# Mutating an antibody Fv against a Brachyspira glycosyltransferase

The target was a glycosyltransferase family 61 protein from Brachyspira: AKNVINVPDEKKIECENLFFSSFPCLVPSKPFKWECDKFLEFTKGLLNKCNIEFHDKIYISRKKVKTRNIINEKELLDILLPLGYKVIYPEDYSIAEQFCLFNKAKKIISVLGSGLTNIICCDKNTSLFGIVANVRYEDYHKYICSIKGMKYFEYIEDDPKNIHYFYNIKDRDKYNFSIDLERFKKVLEDFEKC

The starting Fv, numbered sequentially along each chain: VH: EVQLQQSGAELVKPGASVKLSCTASGFTFTRYYMHWVKQRPEQGLEWIGRIEPRDGVAKYDPKFQGKATITADTSSNAAYLQLSSLTSEDTAVYFCARISIDSGYWGQGTLVTVSS VL: DIVLTQSPASLAVSLGQRATISCRASESLTEDGVNHLHWYQQKPGQPPKLLIYRASKLQSGIPTRFSGSGSRTDFTLTINPVEADDVATYYCQQAYQVPLAFGGGTKLEIK

The two are predicted to dock like this:
């Protein structure tokens, strides 16, 4: 659940409400396929601002963000780089460039989280491999992939020993985690075949 | 190393068409937009347009709509610029370039001279 | 469409001194902290050569006497110290959105 939401409603203006009632709203309920298609059409204009190298395979790193990071990311990258994945640090790109990276990718590996809008920009033939710690599992990304016709694979870290809360206080947003590379590789093998 | 090798100089008559080529090596051709730029003698650089080689979609500066056609062939790693209905204003050096947020690699240029 | 205005159009500088070239854009070229402007050097008969990308990042192989600064609509290329090999025309180029655009160029000469 989220509430953030909460934030902008007090100052809403009718034009913004019209856009947001058709697209991700305060509580991201499950949008209809036509809403995703409209958002994708809207974002195609952002491709005029796309002037970056395209990559068929991208891995979205959270190294520059403090929460929900993969602690053993270096070892993960030792597996992904030989397979041709480009490491993307979203902070190095404008929002339009991030849309371009997702729109042009064929395979995306990412820790799931606030990048949800970006997967709406993907082509239907793009596959997503989500990495998530089982602190609070939500199936929203799986749902979005389903309505867009995208293939979805996931690795869920379930072992509490691999989840490291800040200050040792259990919090749904304040943790980092390690992943079991052998279990990850098994899912990755299927992901690479698709 | 990144290389963009352009076709040789062209001498053409007014009203004709010409097709220039740019062959890429040293990088994965389908990962970048390929651009074309015009430079008239002793003048500045004018962007003509670009193409995404993977899907063949090109975009142009409005000044070159109808004058220029940009295509690409991913099997030969080549981009092409076709110029139609040539006039003396089309006499220029034409460059292909790989321009991105963090790079700019250019071919050697192809001189097109339109003369009666 | 974004228009780039370079100044001065020509510049004469003594060997060993500093040259400063300005590029002003009609719209901001900065988005999310990234500056979408390149600087090129072009000598007669040659293609442009990238010097600076993202307004301030030095391209590999370019001497450190070239530097770039600025953000939003105002950008500067600095050459310090100027050497004889720097006689050329310099162009700024916005890499932000199509149609892309170049500045009008600045011709640098040694006086």
């Amino acid at each position: 659940a989220k509430n953030v939401i909460n934030v902008p409603d007090e100052k809403k203006i009718e034009c913004e409400n019209l856009f947001f009632s058709s697209f991700p709203c305060l509580v991201p309920s499950k949008p209809f396929k036509w809403e995703c298609d409209k958002f994708l059409e809207f974002t195609k204009g952002l491709l005029n601002k796309c002037n970056i190298e395209f990559h068929d395979k991208i891995y979205i790193s959270r190294k520059k963000v403090k929460t929900r990071n993969i602690i053993n990311e270096k070892e993960l990258l030792d597996i992904l780089l030989p397979l041709g994945y480009k490491v993307i640090y979203p902070e190095d790109y404008s929002i339009a460039e991030q849309f371009c990276l997702f729109n042009k990718a064929k395979k995306i590996i990412s820790v799931l989280g606030s990048g949800l809008t970006n997967i709406i920009c993907c082509d239907k033939n793009t596959s997503l491999f989500g990495i998530v710690a089982n602190v609070r599992y939500e199936d929203y990304h799986k749902y979005i992939c389903s309505i867009k016709g995208m293939k979805y694979f996931e690795y869920i870290e379930d072992d509490p020993k691999n989840i490291h809360y800040f200050y040792n206080i259990k919090d749904r947003d304040k943790y980092n985690f390690s992943i079991d590379l052998e279990r990850f590789k098994k899912v990755l093998e299927d992901f690479e075949k698709c | 190393e990144v290389q963009l090798q352009q076709s040789g100089a062209e001498l053409v008559k007014p009203g004709a068409s010409v097709k220039l080529s740019c062959t890429a090596s040293g990088f994965t051709f389908t990962r970048y937009y390929m651009h074309w730029v015009k430079q008239r003698p002793e003048q500045g650089l004018e962007w003509i347009g670009r193409i995404e080689p993977r899907d063949g979609v090109a975009k142009y500066d409005p000044k070159f709509q109808g004058k220029a056609t940009i295509t690409a062939d991913t099997s030969s790693n080549a981009a092409y610029l076709q110029l139609s209905s040539l006039t003396s204003e089309d006499t220029a050096v034409y460059f292909c370039a790989r321009i991105s947020i963090d790079s700019g690699y250019w071919g050697q240029g192809t001189l097109v001279t339109v003369s009666s | 469409d974004i228009v780039l205005t370079q100044s001065p159009a020509s510049l004469a500088v003594s060997l060993g001194q500093r040259a400063t070239i300005s590029c002003r854009a009609s719209e901001s070229l900065t988005e999310d902290g990234v500056n979408h402007l390149h600087w090129y050097q072009q000598k007669p008969g040659q293609p442009p050569k990238l010097l600076i990308y993202r307004a301030s990042k030095l391209q590999s192989g370019i001497p450190t006497r070239f530097s770039g600064s600025g953000s939003r609509t105002d950008f500067t290329l600095t050459i310090n110290p100027v050497e004889a090999d720097d006689v050329a025309t310099y162009y700024c180029q916005q890499a932000y959105q199509v149609p892309l655009a170049f500045g009008g160029g600045t011709k640098l000469e040694i006086k």

All structures and binding outcomes here were computed, not measured.

## VH Arg50 and the target backbone

The first mutant carried VH R50D, replacing an arginine that hydrogen-bonded to the backbone of target Leu47 and Cys50. Following this mutation, predicted binding was far worse than for the starting design, which remained the incumbent. No reliable pose emerged. Arginine can donate hydrogen bonds to backbone carbonyls, which a short, negative aspartate would probably repel.

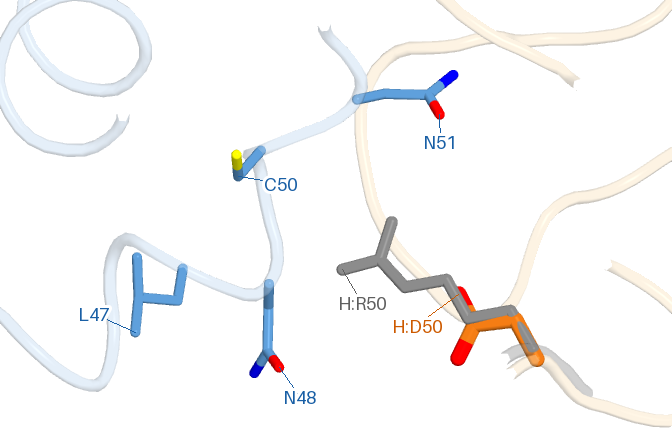
VH R50D overlaid on the earlier pose, with the old side chain gray, the new one orange, and target Leu47, Asn48, Cys50 and Asn51 blue. Throughout, dashed lines are the polar contacts of just the one model drawn; the text follows the consensus of the predictions, so the two can differ.

VH R50K changed the same arginine, alongside VL R54T at a position then without steady target contact. When both were introduced, modelled binding was greatly weakened, and the pose was uncertain. Lysine may not replace arginine's fan of hydrogen-bond donors, though the VL mutation could also have been responsible.

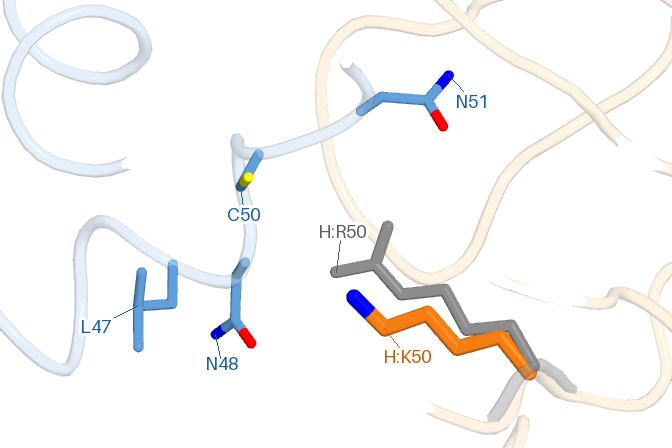
VH R50K overlaid on the earlier pose, near target Leu47, Asn48, Cys50 and Asn51.

## Around target Lys49 and Asn51

VL Y96F removed the hydroxyl from a tyrosine that hydrogen-bonded to target Lys49 and lay against it. The mutant ended up binding about as well in the prediction, and was not kept. Phenylalanine still rested on that lysine, suggesting that the hydrogen bond added little.

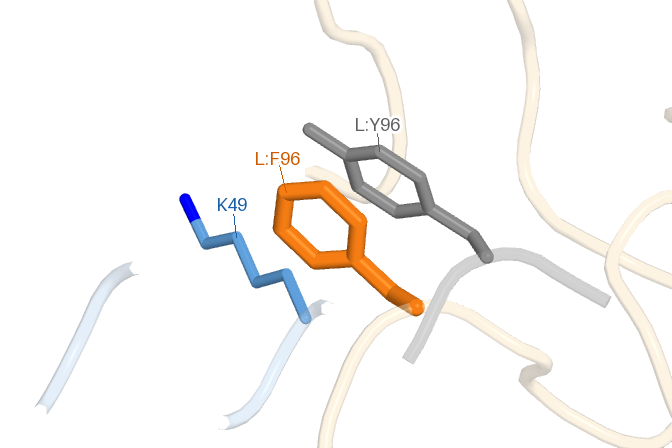
VL Y96F beside target Lys49.

Next came VH I101Y with VL E31P. The isoleucine shared a backbone hydrogen bond with target Asn51, while the glutamate formed a salt bridge with target Lys49 and touched Ser94. The computed outcome was a decline. With no dependable pose, either tyrosine's bulk or proline's constraint on the loop could have been the cause.

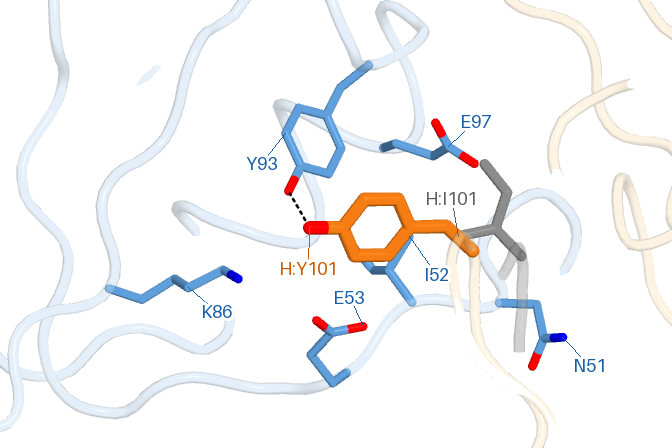
VH I101Y among target Asn51, Ile52, Glu53, Lys86, Tyr93 and Glu97.

## CDR-H1 and target Glu53

VH R31Q replaced an arginine that formed a salt bridge with target Glu53, lay against Glu53 and Phe54, and bonded backbone to backbone with Phe54. After this mutation, the Fv was predicted to bind tighter and became the incumbent. Glutamine kept only the backbone bond. The salt bridge appeared dispensable, but the contacts did not explain the gain.

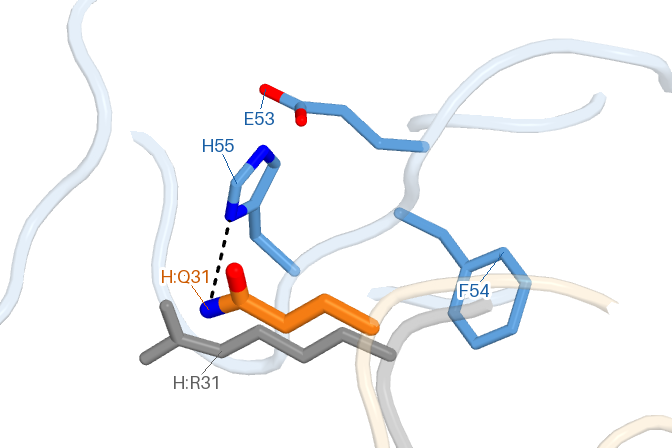
VH R31Q beside target Glu53, Phe54 and His55.

VH Y32S shrank a tyrosine that touched and hydrogen-bonded to target Glu53. Following this change, the target was expected to be bound better, and the serine was carried forward. It only grazed target Phe54, but VH Gln31 now reached target His55 and the Asp56 backbone. Removing the ring may have let the loop settle differently, although VH Ile101 lost its bond to target Asn51 and VH Arg54 neared the like-charged target Lys106.

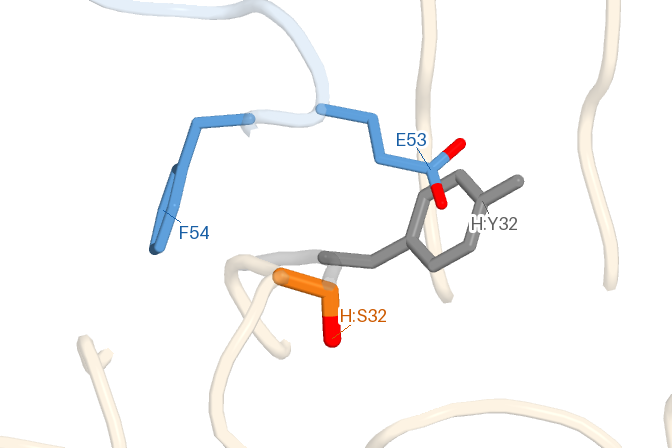
VH Y32S beside target Glu53 and Phe54.

## Target Asn48 and the Ser94 patch

VH S32Q changed that lightly engaged serine, while VL V98S replaced a valine that leaned on target Asn48 and shared a backbone hydrogen bond with it. When the pair entered the incumbent, predicted binding weakened. The glutamine touched target Glu53, but VH Gln31 lost contacts with target Phe54 and Asp56. VL Ser98 gave up target Asn48 and merely brushed Asn51. Either loss could have mattered.

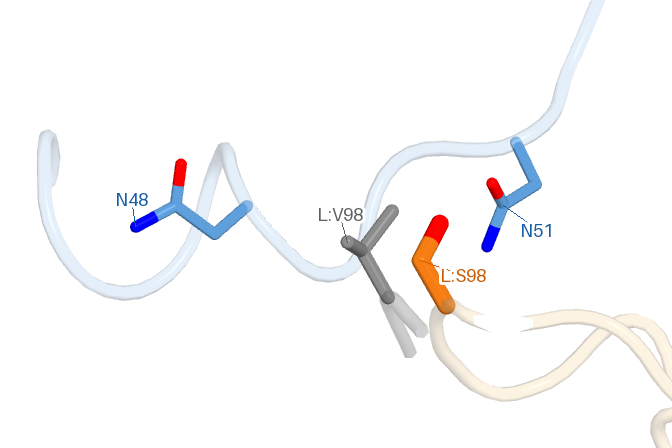
VL V98S near target Asn48 and Asn51.

Another mutant combined VH K59Q and VL D32W. The lysine hydrogen-bonded to target Asn48; the aspartate touched target Ser94 and Ile95 and bonded to the latter's backbone. This Fv ended up binding worse in the model. Glutamine preserved its bond, whereas tryptophan lay against target Lys12 and Ile95 without one. Hydrogen bonds to target Asn51 and Asp56 also vanished elsewhere, so the large ring may have displaced the Fv.

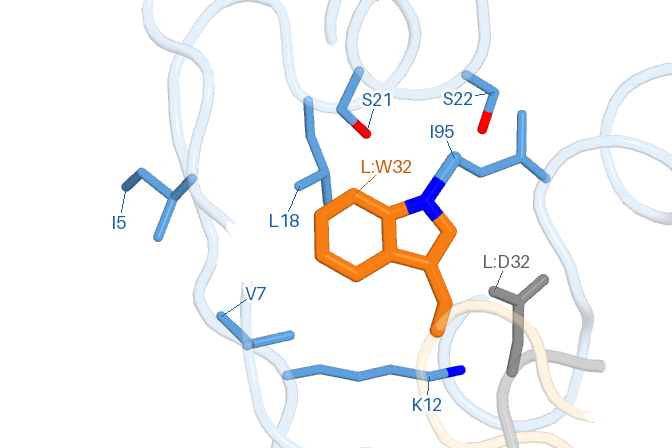
VL D32W among target residues including Lys12, Leu18 and Ile95.

VL D32S revisited that aspartate, together with VL Y96W, whose tyrosine engaged target Lys49 and, through its backbone, Asn51. The predicted outcome was an improvement, and both mutations were kept. Serine retained the aspartate's contacts, while tryptophan traded the hydrogen bond to target Lys49 for added packing against Ala96. VL Glu31 exchanged its salt bridge for hydrogen bonds to target Ser94 and the Ile95 and Ala96 backbone. A carboxylate suits the exposed amides at the start of a helix, which may explain the gain, though neither mutation was tested alone.

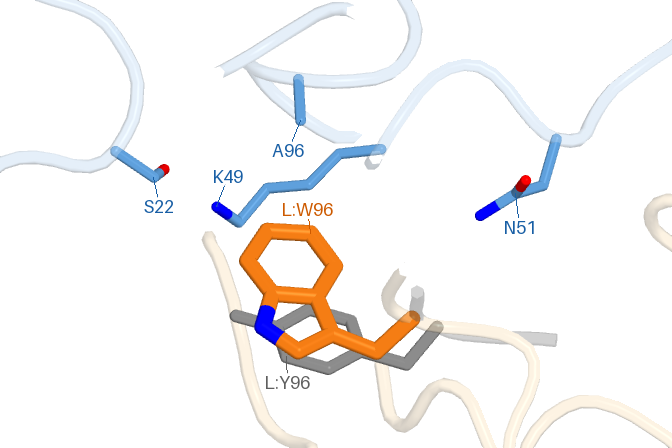
VL Y96W with target Ser22, Lys49, Asn51 and Ala96.

VL V34L lengthened a valine resting on target Ser94. After this mutation, the Fv was expected to bind much more loosely. Leucine also reached target Tyr93, but VL Ser32 lost its packing against target Ile95. Crowding was plausible, although such modest shifts hardly explained so large a drop.

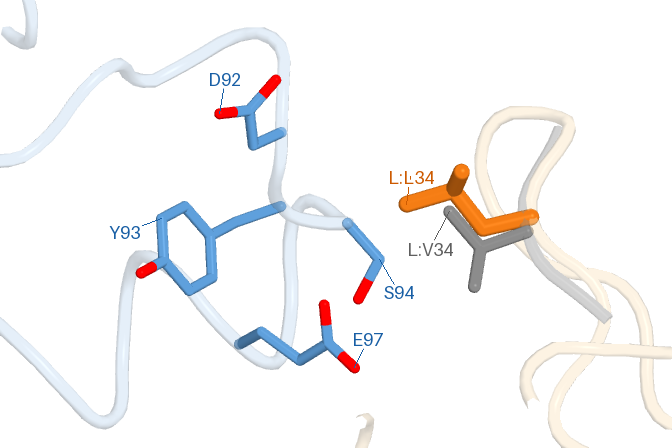
VL V34L near target Asp92, Tyr93, Ser94 and Glu97.

## The VH loops along target Cys50 to Asp56

VH R54H came with VH S100G. The arginine formed a salt bridge with target Asp56, touched Phe54 and bonded to the Lys104 backbone, despite nearby positive charges; the serine touched target Glu53. Following these mutations, computed binding was far worse than the incumbent's. Histidine made no lasting contact, glycine only skimmed target Asn51, and hydrogen bonds to target Asn48, Asn51 and Asp56 disappeared elsewhere. Losing arginine's reach and charge may have contributed, as may glycine's flexibility.

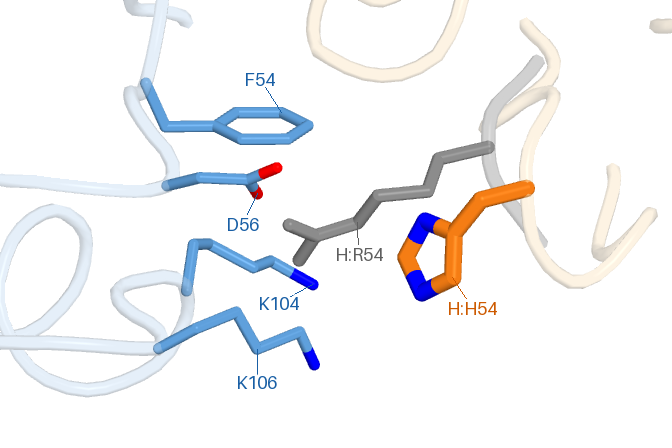
VH R54H near target Phe54, Asp56, Lys104 and Lys106.

VH Y33D replaced a tyrosine that nestled against target Cys50, Asn51, Ile52 and Phe54 and hydrogen-bonded to the Cys50 backbone. When it was introduced, predicted binding weakened sharply, and the complex could not be placed with confidence. A small, charged side chain was probably a poor cover for this partly hydrophobic surface.

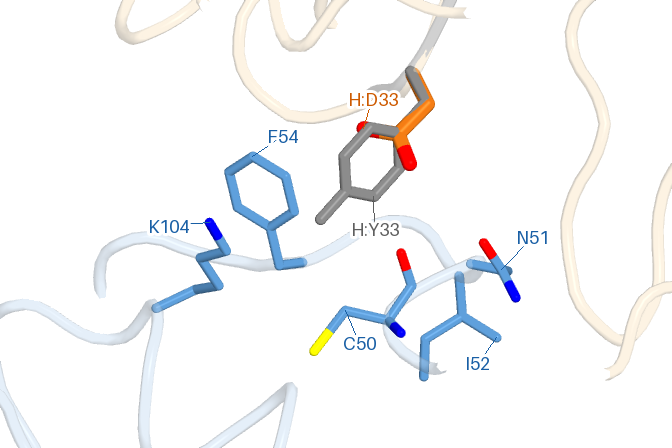
VH Y33D overlaid on the earlier pose, with target Cys50, Asn51, Ile52, Phe54 and Lys104.

VH S100K and VL S32Y enlarged serines that contacted target Glu53 and the Ser94–Ile95 pair, respectively. The mutant ended up a far poorer binder in the prediction. Lysine gained a salt bridge to target Glu53 but approached the positive Lys86, while tyrosine bonded to the backbone of target Phe19 instead of Ile95. Contacts with target Asn51, Asp56 and Glu97 were lost elsewhere. As with tryptophan, bulk at VL position 32 was a plausible but unisolated cause.

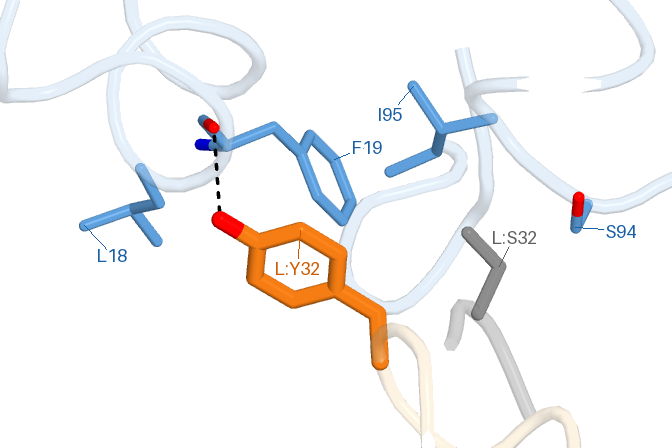
VL S32Y with target Leu18, Phe19, Ser94 and Ile95.

VH R98S removed an arginine's salt bridge to target Glu53. The computed outcome was essentially no change, so the incumbent stayed. Serine made no steady contact, but VH Ser100 gained a hydrogen bond to the target Glu53 backbone, perhaps compensating.

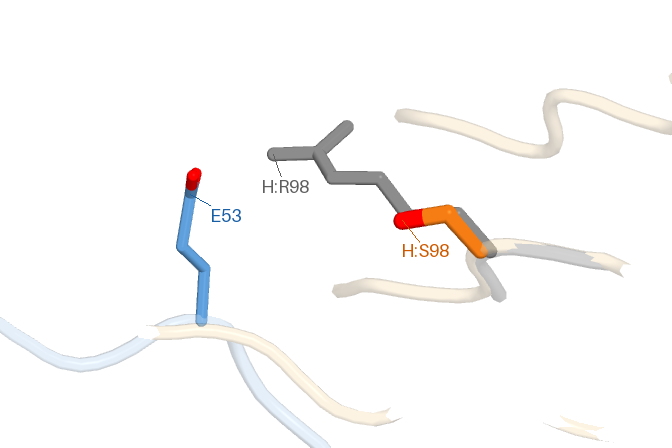
VH R98S beside target Glu53.

VH Q31G was paired with VL H36F. The glutamine lay along target Phe54, His55 and Asp56, bonding to the backbone at both ends, and the histidine touched target Glu97. After these mutations, the Fv was predicted to bind far more loosely, with no trustworthy pose. Glycine may have loosened its loop, or phenylalanine may have suited the acidic neighbour poorly.

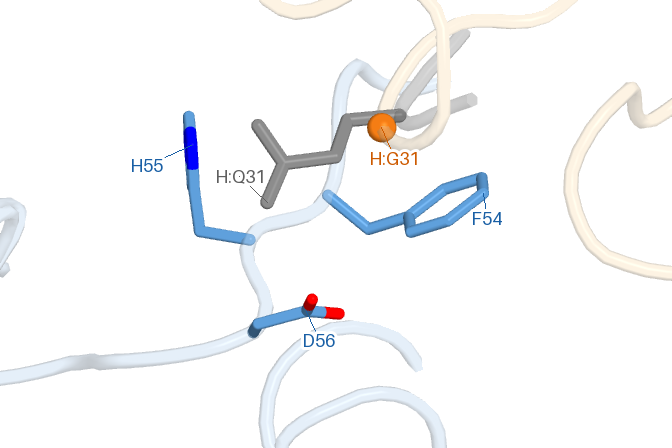
VH Q31G beside target Phe54, His55 and Asp56.

## The VL loops along target Asp92 to Glu97

VL E31S shortened the glutamate that hydrogen-bonded to target Ser94 and the Ile95 and Ala96 backbone. Following this mutation, modelled binding was worse than the incumbent's. Serine scarcely reached target Ser94, and probably lacked the length and charge to cap the helix.

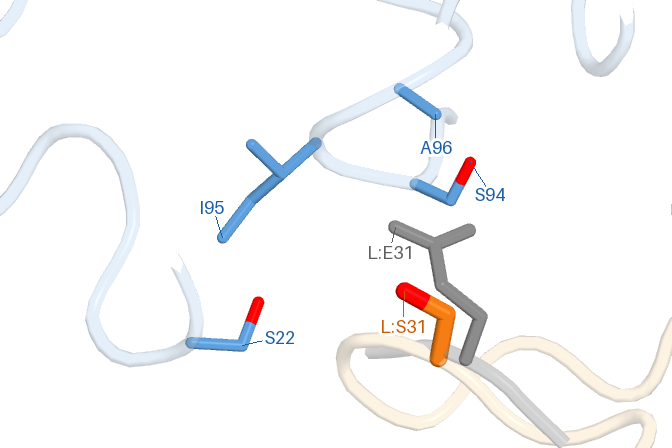
VL E31S near target Ser22, Ser94, Ile95 and Ala96.

VL R54N replaced an arginine that by now formed a salt bridge with target Glu97 and bonded to the Asp92 backbone. When it was introduced, predicted binding was greatly weakened. Asparagine held no stable contact, and CDR-L3 lost bonds to target Asn48 and Asn51, suggesting that the long, positive arginine had helped position VL.

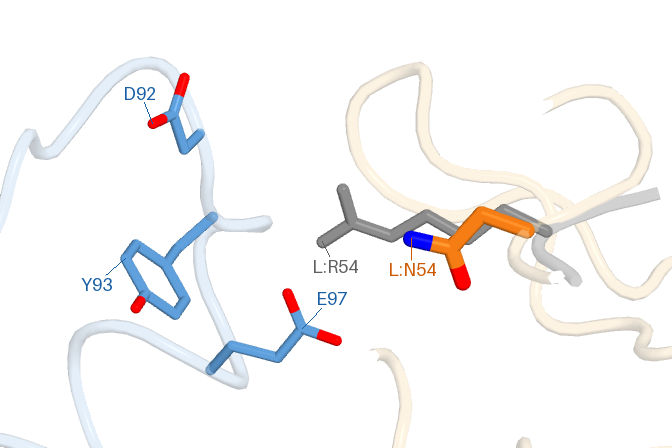
VL R54N near target Asp92, Tyr93 and Glu97.

## The whole interface

The best design carried VH R31Q, VH Y32S, VL D32S and VL Y96W. Its predicted binding was far better than the starting design's, with moderate confidence in the modelled interface.

Its sequence: VH: EVQLQQSGAELVKPGASVKLSCTASGFTFTQSYMHWVKQRPEQGLEWIGRIEPRDGVAKYDPKFQGKATITADTSSNAAYLQLSSLTSEDTAVYFCARISIDSGYWGQGTLVTVSS VL: DIVLTQSPASLAVSLGQRATISCRASESLTESGVNHLHWYQQKPGQPPKLLIYRASKLQSGIPTRFSGSGSRTDFTLTINPVEADDVATYYCQQAWQVPLAFGGGTKLEIK

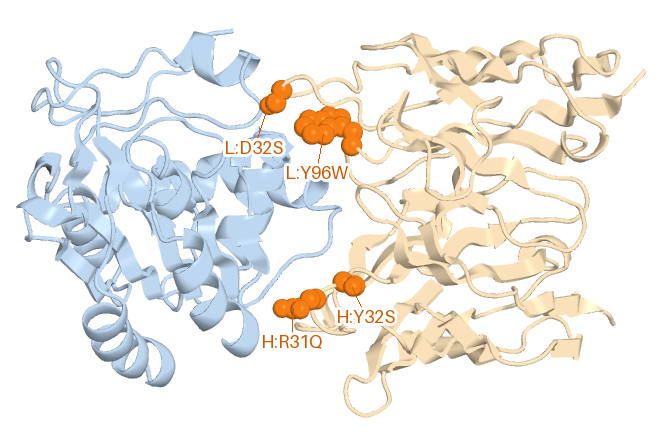
The final complex, with the target pale blue, the Fv pale orange and the mutated side chains as orange spheres.

Along target Leu47 to Asp56, the predictions favored arginine at VH 50 for backbone hydrogen bonds and tyrosine at VH 33 for packing, with glutamine at VH 31 and a small serine at VH 32. A paired mutant also supported arginine at VH 54, facing target Asp56.

Along target Asp92 to Glu97, they favored glutamate at VL 31 to meet the helix start, arginine at VL 54 and a compact valine at VL 34. Serine at VL 32 and tryptophan at VL 96 were favored as a pair.

They argued against aspartate at VH 33 or 50, against shortening VL Glu31 or VL Arg54 and, less certainly, against large rings at VL 32. Salt bridges to target Glu53 brought no clear predicted benefit, while designs that shed hydrogen bonds to the target's backbone usually fared worse.